# An antibody Fv against a charged surface of a UxaA family hydrolase

The site on this UxaA family hydrolase from *Escherichia coli* posed a problem of polar recognition. Acidic and basic side chains were interspersed along its strands and loops, with few aromatic rings among them. Such groups are well solvated, so a binder must replace the water it displaces with accurately placed partners.

Target sequence: MNKTPILKLNNSDDVVIARTELPAGSWLESESMETRDLIPAGHKIALRDIPAGSAVKRYGQIIGFATRDIRQGEHIHVHNLGNRVDTTQHRKT

Starting Fv: VH: QVQLVQSGAELKKPGASVKLSCKASGYTFTRPTISWVKQATGQGLEWIGEINPKNGNTYYNEKFKGRATLTADKSTSTAYMELRSLRSEDSAVYFCARNPSPDENKIWGTGTTVTVSS VL: DIQMTQSPSSLSASVGDRVTITCKASDHIYNKLAWYQQKPGQAPRLLISGASTLATGVPSRFSGSGTGKDYTLTISSLQPEDFATYYCQQDFSIPPTFGGGTKVEIK

Folding the sequences together gives this model.
Amino acid sequence: MNKTPILKLNNSDDVVIARTELPAGSWLESESMETRDLIPAGHKIALRDIPAGSAVKRYGQIIGFATRDIRQGEHIHVHNLGNRVDTTQHRKT
Amino acid sequence: QVQLVQSGAELKKPGASVKLSCKASGYTFTRPTISWVKQATGQGLEWIGEINPKNGNTYYNEKFKGRATLTADKSTSTAYMELRSLRSEDSAVYFCARNPSPDENKIWGTGTTVTVSS
Amino acid sequence: DIQMTQSPSSLSASVGDRVTITCKASDHIYNKLAWYQQKPGQAPRLLISGASTLATGVPSRFSGSGTGKDYTLTISSLQPEDFATYYCQQDFSIPPTFGGGTKVEIK
């Protein structure tokens, strides 16, 4: 049985999760798209274009905001996903 | 064998348009993204844009946006780049390239020389 | 746009020498860096992707390293067929941009 290489938890999600490491250019049949980067196992892949400043959803929940434009198929991690540090900083001090 | 066969040399006048072709064979055309790269004589490489042949989605270098149009014809496995309002600085070799996959290296076409002169 | 500054612009070396080419990005590119080889009259050839991943069919004498803004291509023992121009390219942000190239000449 061939397992799908990704996990999608909610239809509103902006990301899917790599179940195994995926080399750049891997074809994701269920999503009809290719990866643009090497995606480590357990890491996030953009399902669609996400403009800078937009919220990013996983499990139906906002997990952060794009810090730059993200293309469909890109690796999403600390290099392009952040939080609102200023807002968080004021609430936590 | 994976190949990208590009159309022949073009000689154009300023203000004209050119449409370059890049015919793919030996792989599933609709999966990998096709990119286009410019190399003017004696100069470096400049990315023009890319197209997803499955759905037609494109990204462009802002320098070429409004003048360049990338298309793909799935039935003939051919990608196209049209460049309008040609200028002398558009004289260059234009390459198409297929993005690499886990099983296959990045493949480049042999390039098409475009010469723009009055 | 992220600028890629490549050095040196040219170098001469003997067969068997270790050759090092550097590429500096104007902003962090998170290892989204490729190295290409181009011989006169030919299209570029991918050597390294993701800063350090050797492309299929590329000899193991080629290697890539670096993080952040600073990246290096190394040829551990230069061969006659390595006479070419080498380019780095970032693909972290649109547009992907290339370094100015390094011409490697054999003494």
């Amino acid at each position: 049985m061939n397992k799908t290489p990704i996990l999608k938890l909610n239809n509103s999600d902006d990301v899917v999760i790599a179940r195994t490491e995926l080399p750049a250019g891997s074809w994701l049949e269920s999503e009809s798209m290719e990866t643009r980067d090497l995606i480590p196992a357990g890491h996030k892949i953009a399902l669609r274009d996400i403009p800078a400043g937009s919220a990013v959803k996983r499990y139906g929940q906002i997990i952060g905001f794009a810090t730059r434009d993200i293309r469909q198929g890109e690796h999403i991690h600390v290099h392009n996903l952040g939080n609102r540090v200023d807002t968080t900083q004021h609430r936590k001090t | 064998q994976v190949q990208l066969v590009q159309s022949g040399a073009e000689l154009k006048k300023p203000g004209a348009s050119v449409k370059l072709s890049c015919k793919a064979s030996g792989y599933t055309f609709t999966r990998p993204t096709i990119s286009w790269v410019k190399q003017a004589t004696g100069q470096g490489l400049e990315w023009i844009g890319e197209i997803n042949p499955k759905n037609g989605n494109t990204y462009y270098n802002e320098k070429f946006k409004g003048r360049a149009t990338l298309t793909a014809d799935k039935s003939t496995s051919t990608a196209y780049m049209e460049l309008r309002s040609l200028r002398s600085e558009d004289s260059a070799v234009y390459f198409c390239a297929r993005n690499p996959s886990p099983d296959e290296n990045k493949i480049w076409g042999t390039g098409t020389t475009v010469t723009v002169s009055s | 746009d992220i600028q890629m500054t490549q050095s040196p612009s040219s170098l001469s070396a003997s067969v068997g020498d270790r050759v090092t080419i550097t590429c500096k990005a104007s902003d962090h590119i998170y290892n989204k860096l490729a190295w290409y080889q181009q011989k006169p009259g030919q299209a570029p050839r991918l050597l390294i992707s993701g800063a350090s991943t050797l492309a299929t069919g590329v000899p193991s004498r080629f290697s890539g390293s670096g993080t952040g803004k600073d990246y290096t291509l190394t040829i551990s023992s230069l061969q006659p067929e390595d006479f070419a121009t080498y380019y780095c390219q970032q693909d972290f942000s649109i547009p992907p941009t290339f370094g100015g190239g390094t011409k490697v000449e054999i003494k």

All structures and outcomes here were predicted by computation, and no affinity was measured. The prefixes H: and L: mark the binder's heavy and light chains, and unprefixed residues belong to the target. Numbering is sequential along each chain.

The starting Fv was the first incumbent, the best design so far, on which each round built and against which it was judged.

## Round 1: L:Y30H

L:Tyr30 in CDR-L1, which rested against the target's His79, became histidine. The modelled interaction grew far weaker, and the starting design stayed. No reliable binding arrangement emerged; the smaller, more polar ring may have covered His79 poorly.

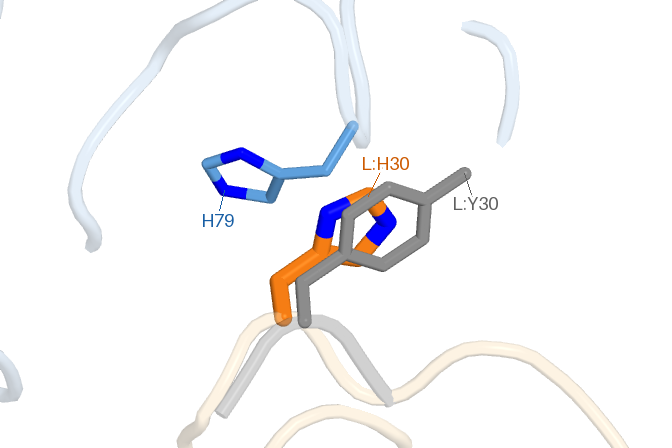
L:Y30H beside His79, overlaid on the earlier pose, with the old side chain gray, the new one orange and target residues blue. Here and below, any dashes link polar atoms that lie close in one sampled model; some don't hold up in repeat predictions, and the text doesn't count them.

## Round 2: H:P102S

Serine replaced H:Pro102 in CDR-H3, whose ring lay against Pro23, Gly25 and Ser26. The modelled interaction strengthened, making this variant the incumbent.

H:Ser102 formed a backbone-to-backbone hydrogen bond with Gly25. Proline lacks an amide hydrogen and restricts the main chain, so the benefit probably came from freeing the backbone. The binder also shifted, gaining hydrogen bonds from H:Thr33 to Arg36, H:Asn57 to Asp49 and H:Ser101 to Glu34. It lost the H:Arg31 salt bridge to Glu29 and an H:Thr33 hydrogen bond to Glu34.

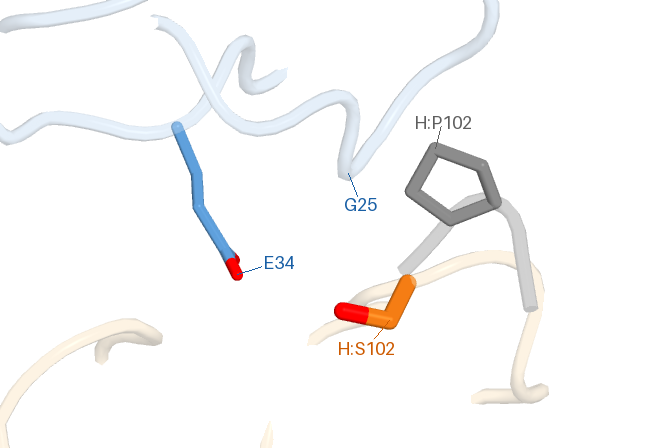
H:P102S with Gly25 and Glu34, the old binder overlaid on the new pose.

## Round 3: L:Y30H

L:Tyr30, still against His79, was changed to histidine in the H:Ser102 background. Again the modelled interaction became far weaker, and the mutation was dropped. The complex could not be placed with confidence, suggesting that the shifted interface still depended on this ring.

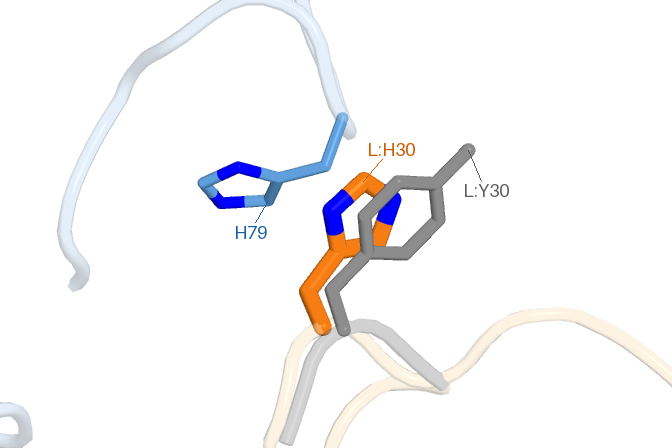
L:Y30H beside His79, overlaid on the earlier pose.

## Round 4: H:K54G and H:S101T

H:Lys54 in CDR-H2, hydrogen-bonded to the Ser32 backbone, became glycine, while H:Ser101 in CDR-H3, bonded to Glu34, became threonine. Together they weakened the modelled interaction and were discarded.

Glycine made no lasting contact, and threonine only grazed Ala24, Gly25 and Glu34. The binder moved, regaining the Glu29 salt bridge but losing links to Arg36 and Asp49. Either mutation could have been responsible.

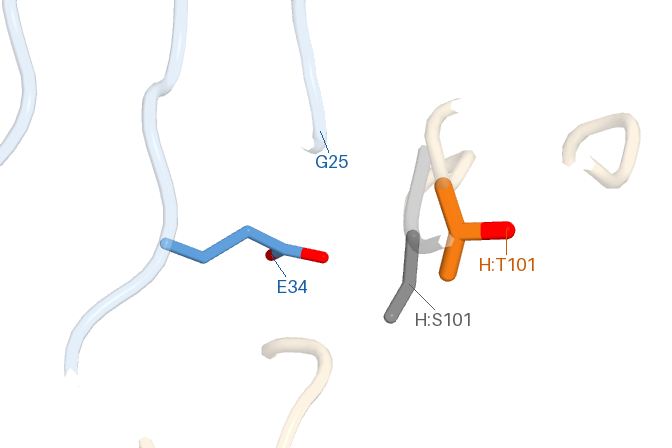
H:S101T with Gly25 and Glu34.

## Round 5: H:E50R and H:N57T

In CDR-H2, arginine replaced H:Glu50, which formed salt bridges with Arg36 and Arg71, and threonine replaced H:Asn57, a partner of Asp49. A far weaker modelled interaction left the incumbent in place. No dependable structure resulted. Repulsion between arginines was a likely cause, although the charge reversal was not tested alone.

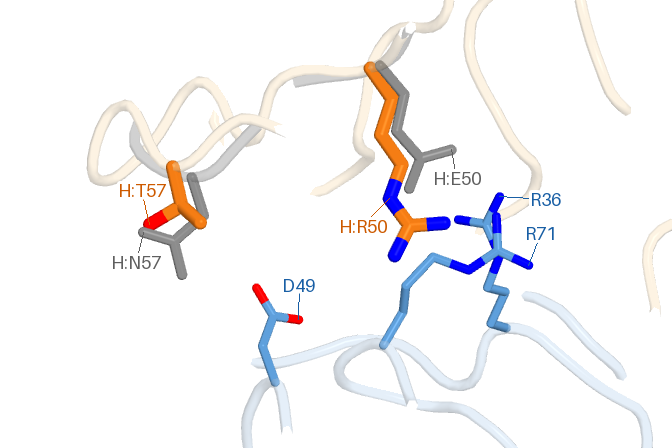
H:E50R and H:N57T with Arg36, Asp49 and Arg71, overlaid on the earlier pose.

## Round 6: H:P32F

H:Pro32 in CDR-H1, only lightly in contact with Glu34, became phenylalanine. The modelled interaction weakened sharply, and proline stayed. The variant had no convincing fit, perhaps because a bulky nonpolar ring was a poor neighbour for the carboxylate.

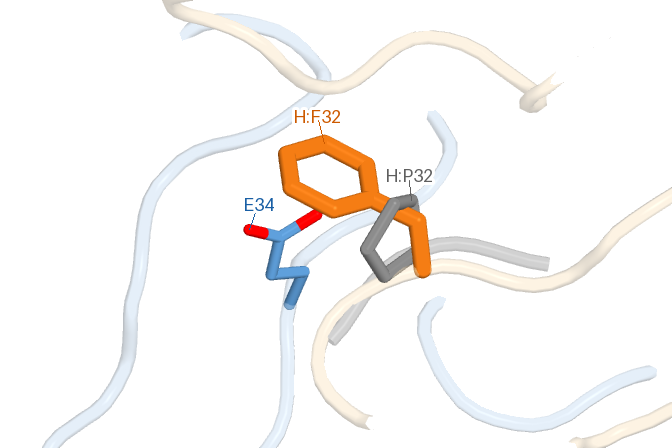
H:P32F beside Glu34, overlaid on the earlier pose.

## Round 7: H:R31L

Leucine replaced H:Arg31 in CDR-H1, which lay against Trp27 and Glu34. This made the modelled interaction far weaker and was not kept. The binder's placement became uncertain. Leucine presumably lacked the reach and flat cationic group that suit a tryptophan in acidic surroundings.

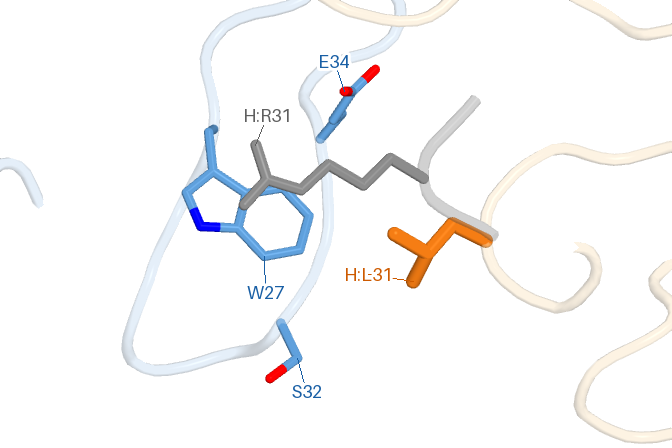
H:R31L with Trp27, Ser32 and Glu34.

## Round 8: H:R31N and H:S101T

H:Arg31, against Trp27 and Glu34, became asparagine, and H:Ser101, bonded to Glu34, became threonine. The incumbent held, as the modelled interaction was far weaker. No trustworthy complex emerged. Asparagine, like leucine, is shorter than arginine and uncharged, but its effect could not be separated from the threonine's.

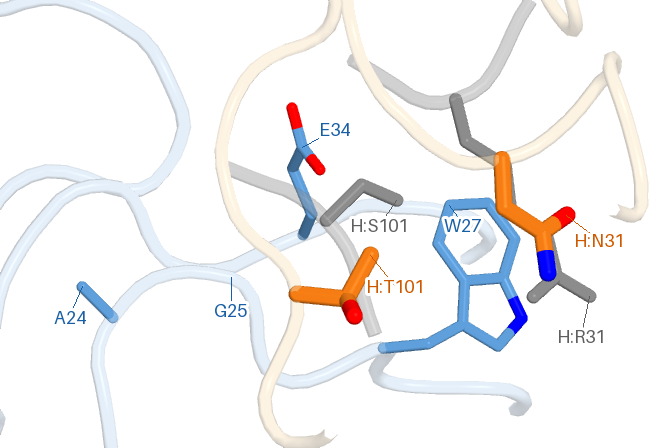
H:R31N and H:S101T with Ala24, Gly25, Trp27 and Glu34.

## Round 9: H:N57Q

H:Asn57, hydrogen-bonded to Asp49, was lengthened to glutamine. The modelled interaction got weaker, so asparagine remained. Glutamine merely brushed Asp49; the extra methylene apparently carried the same amide out of bonding position.

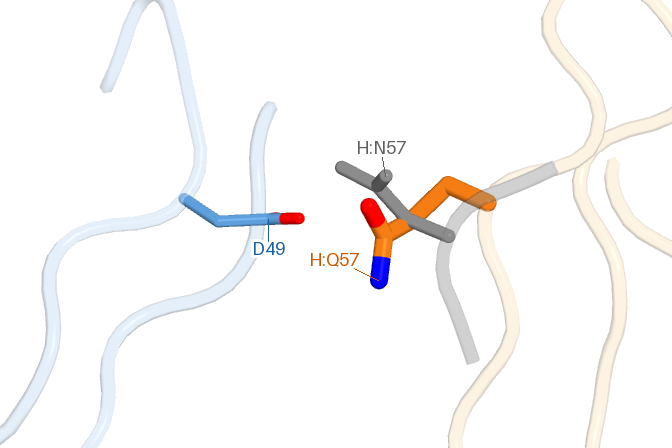
H:N57Q beside Asp49.

## Round 10: L:S93F

Phenylalanine replaced L:Ser93 in CDR-L3, which scarcely reached Arg68. The result was a far weaker modelled interaction, and serine was retained. No binding mode was well defined. The slight original contact did not explain the loss, though the ring may have crowded the loop.

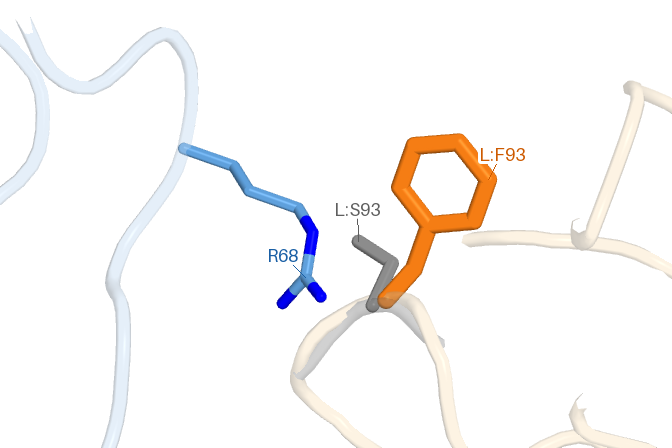
L:S93F beside Arg68, overlaid on the earlier pose.

## Round 11: L:F92L

L:Phe92 in CDR-L3, packed against Arg68 and His79, became leucine. The modelled interaction grew stronger, and the mutation joined H:P102S in the incumbent.

Leucine kept the same partners, while L:Lys32 gained a hydrogen bond to His75 and packing against His79. The smaller hydrophobic side chain may have let the neighbouring loop settle closer.

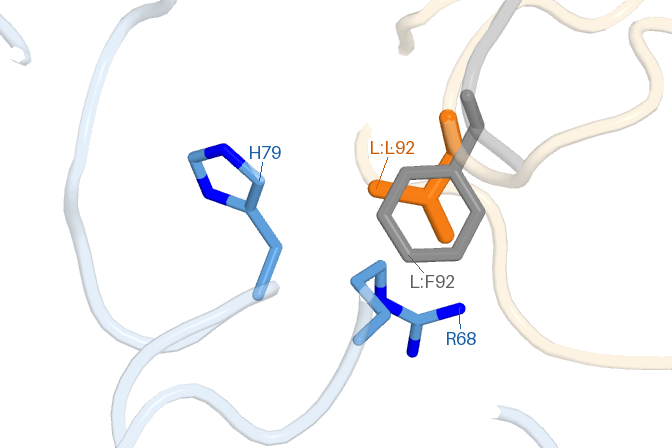
L:F92L with Arg68 and His79.

## Round 12: H:P32R and H:P100L

Arginine replaced H:Pro32, at the fringe of Glu34, and leucine replaced H:Pro100 in CDR-H3, which rested on Ala24. The modelled interaction became far stronger, and both mutations were carried forward.

H:Arg32 lay along Glu34, formed a salt bridge with it and hydrogen-bonded to the Gly25 backbone. H:Leu100 only skimmed Ala24 and Gly25. H:Thr33 gained hydrogen bonds to Glu34 and H:Arg31 recovered Glu29, while H:Arg31's packing and H:Ser101's bond at Glu34 were lost.

Unlike the earlier phenylalanine, arginine complemented both a carboxylate and a backbone carbonyl. That plausibly helped, but removing H:Pro100 might also have relaxed CDR-H3, and the gain belonged to the pair.

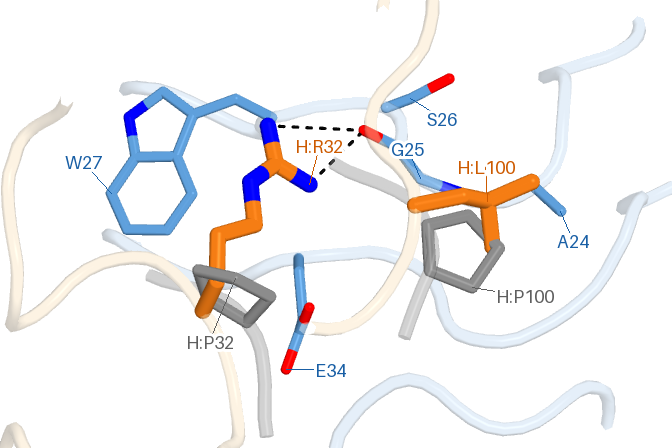
H:P32R and H:P100L with Ala24, Gly25, Ser26, Trp27 and Glu34.

## Round 13: H:R32H and H:S101T

H:Arg32, spanning Gly25 and Glu34, became histidine, and H:Ser101, now just touching Ala24 and Gly25, became threonine. The modelled interaction weakened, and neither was adopted.

Histidine packed against and hydrogen-bonded to Glu34, without the salt bridge or the Gly25 bond. Hydrogen bonds from H:Thr33 to Glu34 and from the L:Asp91 backbone to Arg71 also disappeared. Threonine's contacts matched serine's, which pointed tentatively to the loss of arginine.

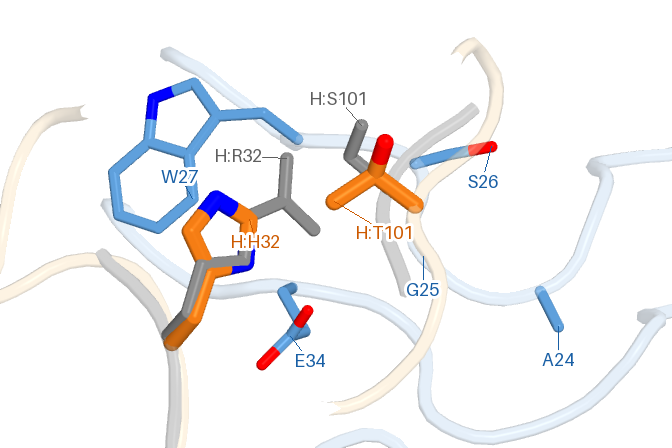
H:R32H and H:S101T with Ala24, Gly25, Ser26, Trp27 and Glu34.

## Round 14: L:Y30F and L:D91R

Phenylalanine replaced L:Tyr30 against His79, and arginine replaced L:Asp91 in CDR-L3, which held Arg71 by a salt bridge and a backbone hydrogen bond. With a weaker modelled interaction, the variant did not displace the incumbent.

Phenylalanine preserved the His79 packing, whereas L:Arg91 made only glancing contact with Arg71 and Glu74. The lost charge pair seemed the likelier cause, though neither mutation was isolated.

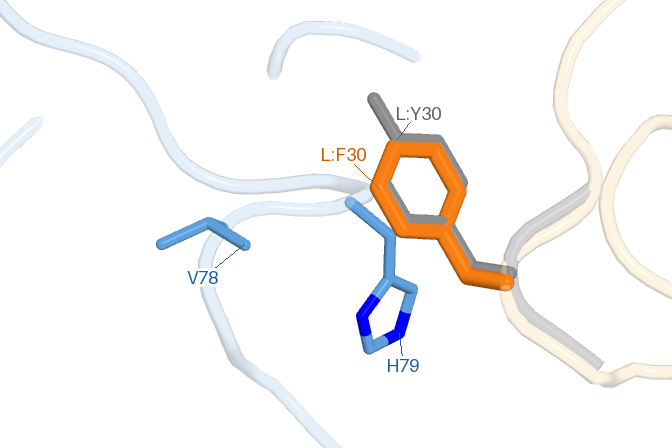
L:Y30F with Val78 and His79.

## Round 15: H:T33M

H:Thr33 in CDR-H1, hydrogen-bonded to Glu34 and Arg36, became methionine. The modelled interaction was greatly weakened, and threonine stayed. The predicted complex was unreliable, probably because a longer side chain without a hydroxyl disrupted this polar network.

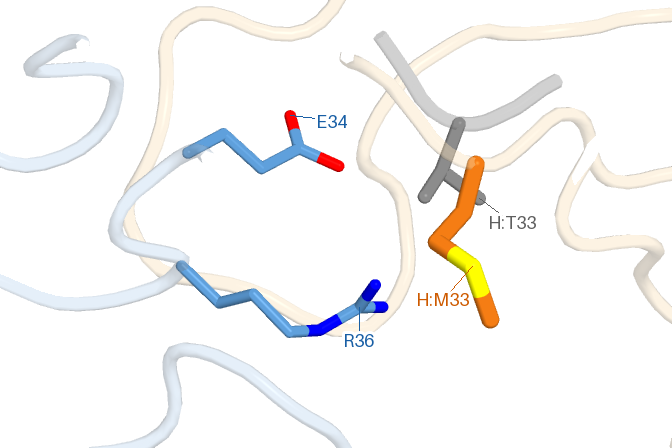
H:T33M with Glu34 and Arg36, overlaid on the earlier pose.

## Round 16: H:R32K

Lysine replaced H:Arg32, the partner of Gly25 and Glu34. The modelled interaction came out weaker, so arginine was kept.

Lysine preserved the salt bridge and the Gly25 bond but not the packing against Glu34, and H:Thr33 lost its bonds to that glutamate. Elsewhere, H:Ser102 gained contact with Pro23, and L:Lys32 exchanged its His75 bond for a salt bridge with Asp37. Charge alone seemed insufficient: arginine's flat guanidinium may have positioned Glu34 for H:Thr33.

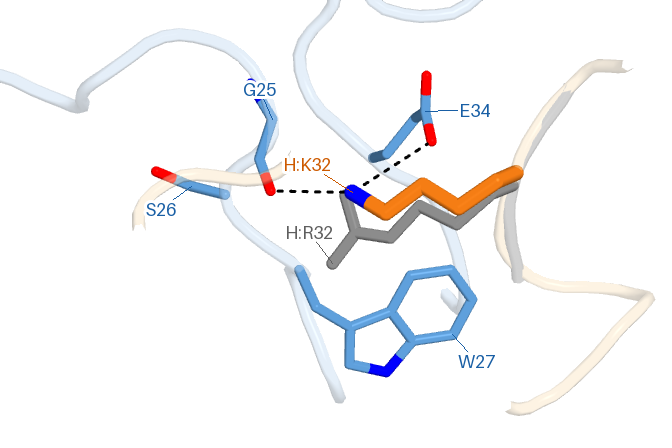
H:R32K with Gly25, Ser26, Trp27 and Glu34.

## Round 17: L:Y30G

L:Tyr30, lying against His79, became glycine. The modelled interaction turned far weaker, and the incumbent stood. No credible arrangement was found; removing the ring presumably uncovered His79 and may have loosened the loop.

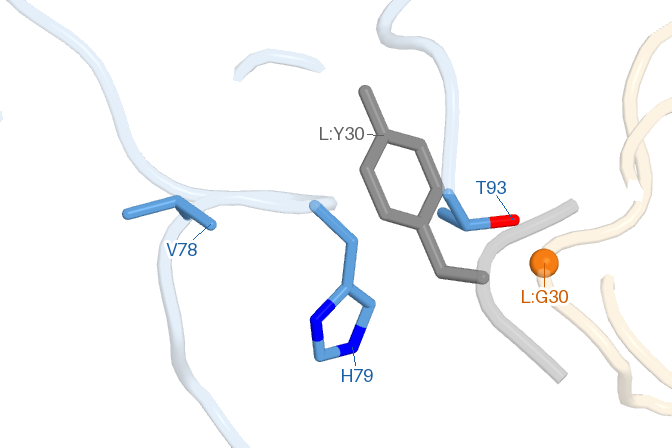
L:Y30G with Val78, His79 and Thr93, overlaid on the earlier pose.

## The resulting design

The best design carried H:P32R, H:P100L, H:P102S and L:F92L. Its interface was confidently predicted, and its modelled interaction was far stronger than the starting Fv's.

Final Fv: VH: QVQLVQSGAELKKPGASVKLSCKASGYTFTRRTISWVKQATGQGLEWIGEINPKNGNTYYNEKFKGRATLTADKSTSTAYMELRSLRSEDSAVYFCARNLSSDENKIWGTGTTVTVSS VL: DIQMTQSPSSLSASVGDRVTITCKASDHIYNKLAWYQQKPGQAPRLLISGASTLATGVPSRFSGSGTGKDYTLTISSLQPEDFATYYCQQDLSIPPTFGGGTKVEIK

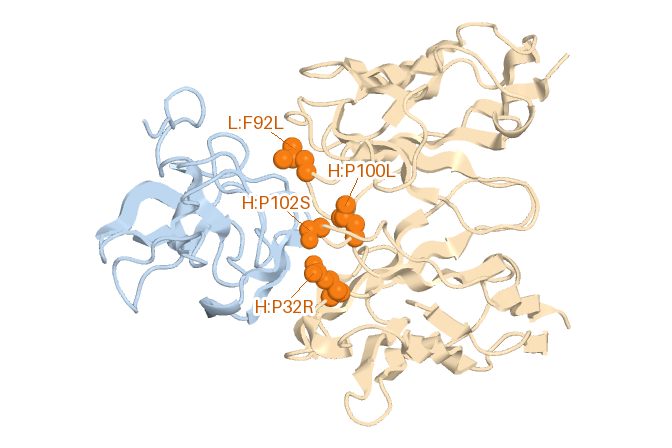
The final complex, with the target pale blue, the binder pale orange and side chains that differ from the start as orange spheres.

## What the target asked of a binder

Around Trp27, Glu29 and Glu34, the predictions favored arginines at H:31 and H:32, followed by a small hydroxyl-bearing residue, H:Thr33. At H:102 they favored a backbone free to bond with Gly25. Leucine at H:100 was supported only together with H:Arg32.

Opposite Arg36 and Arg71, they favored the acidic H:Glu50 and L:Asp91, and at Asp49 the short amide of H:Asn57. His79 was best served by a large aromatic ring at L:30 and leucine at L:92. H:Tyr59 and L:Ile94 also packed against Arg71 but were never varied.

The predictions argued against bulky nonpolar residues at H:32, H:33 and L:93, shorter neutral residues at H:31, and histidine or glycine at L:30. They also disfavored reversing either acidic charge, though only in paired mutations. Even asparagine to glutamine and arginine to lysine weakened the modelled interaction, suggesting that a polar partner here needed matching length and shape as well as matching chemistry.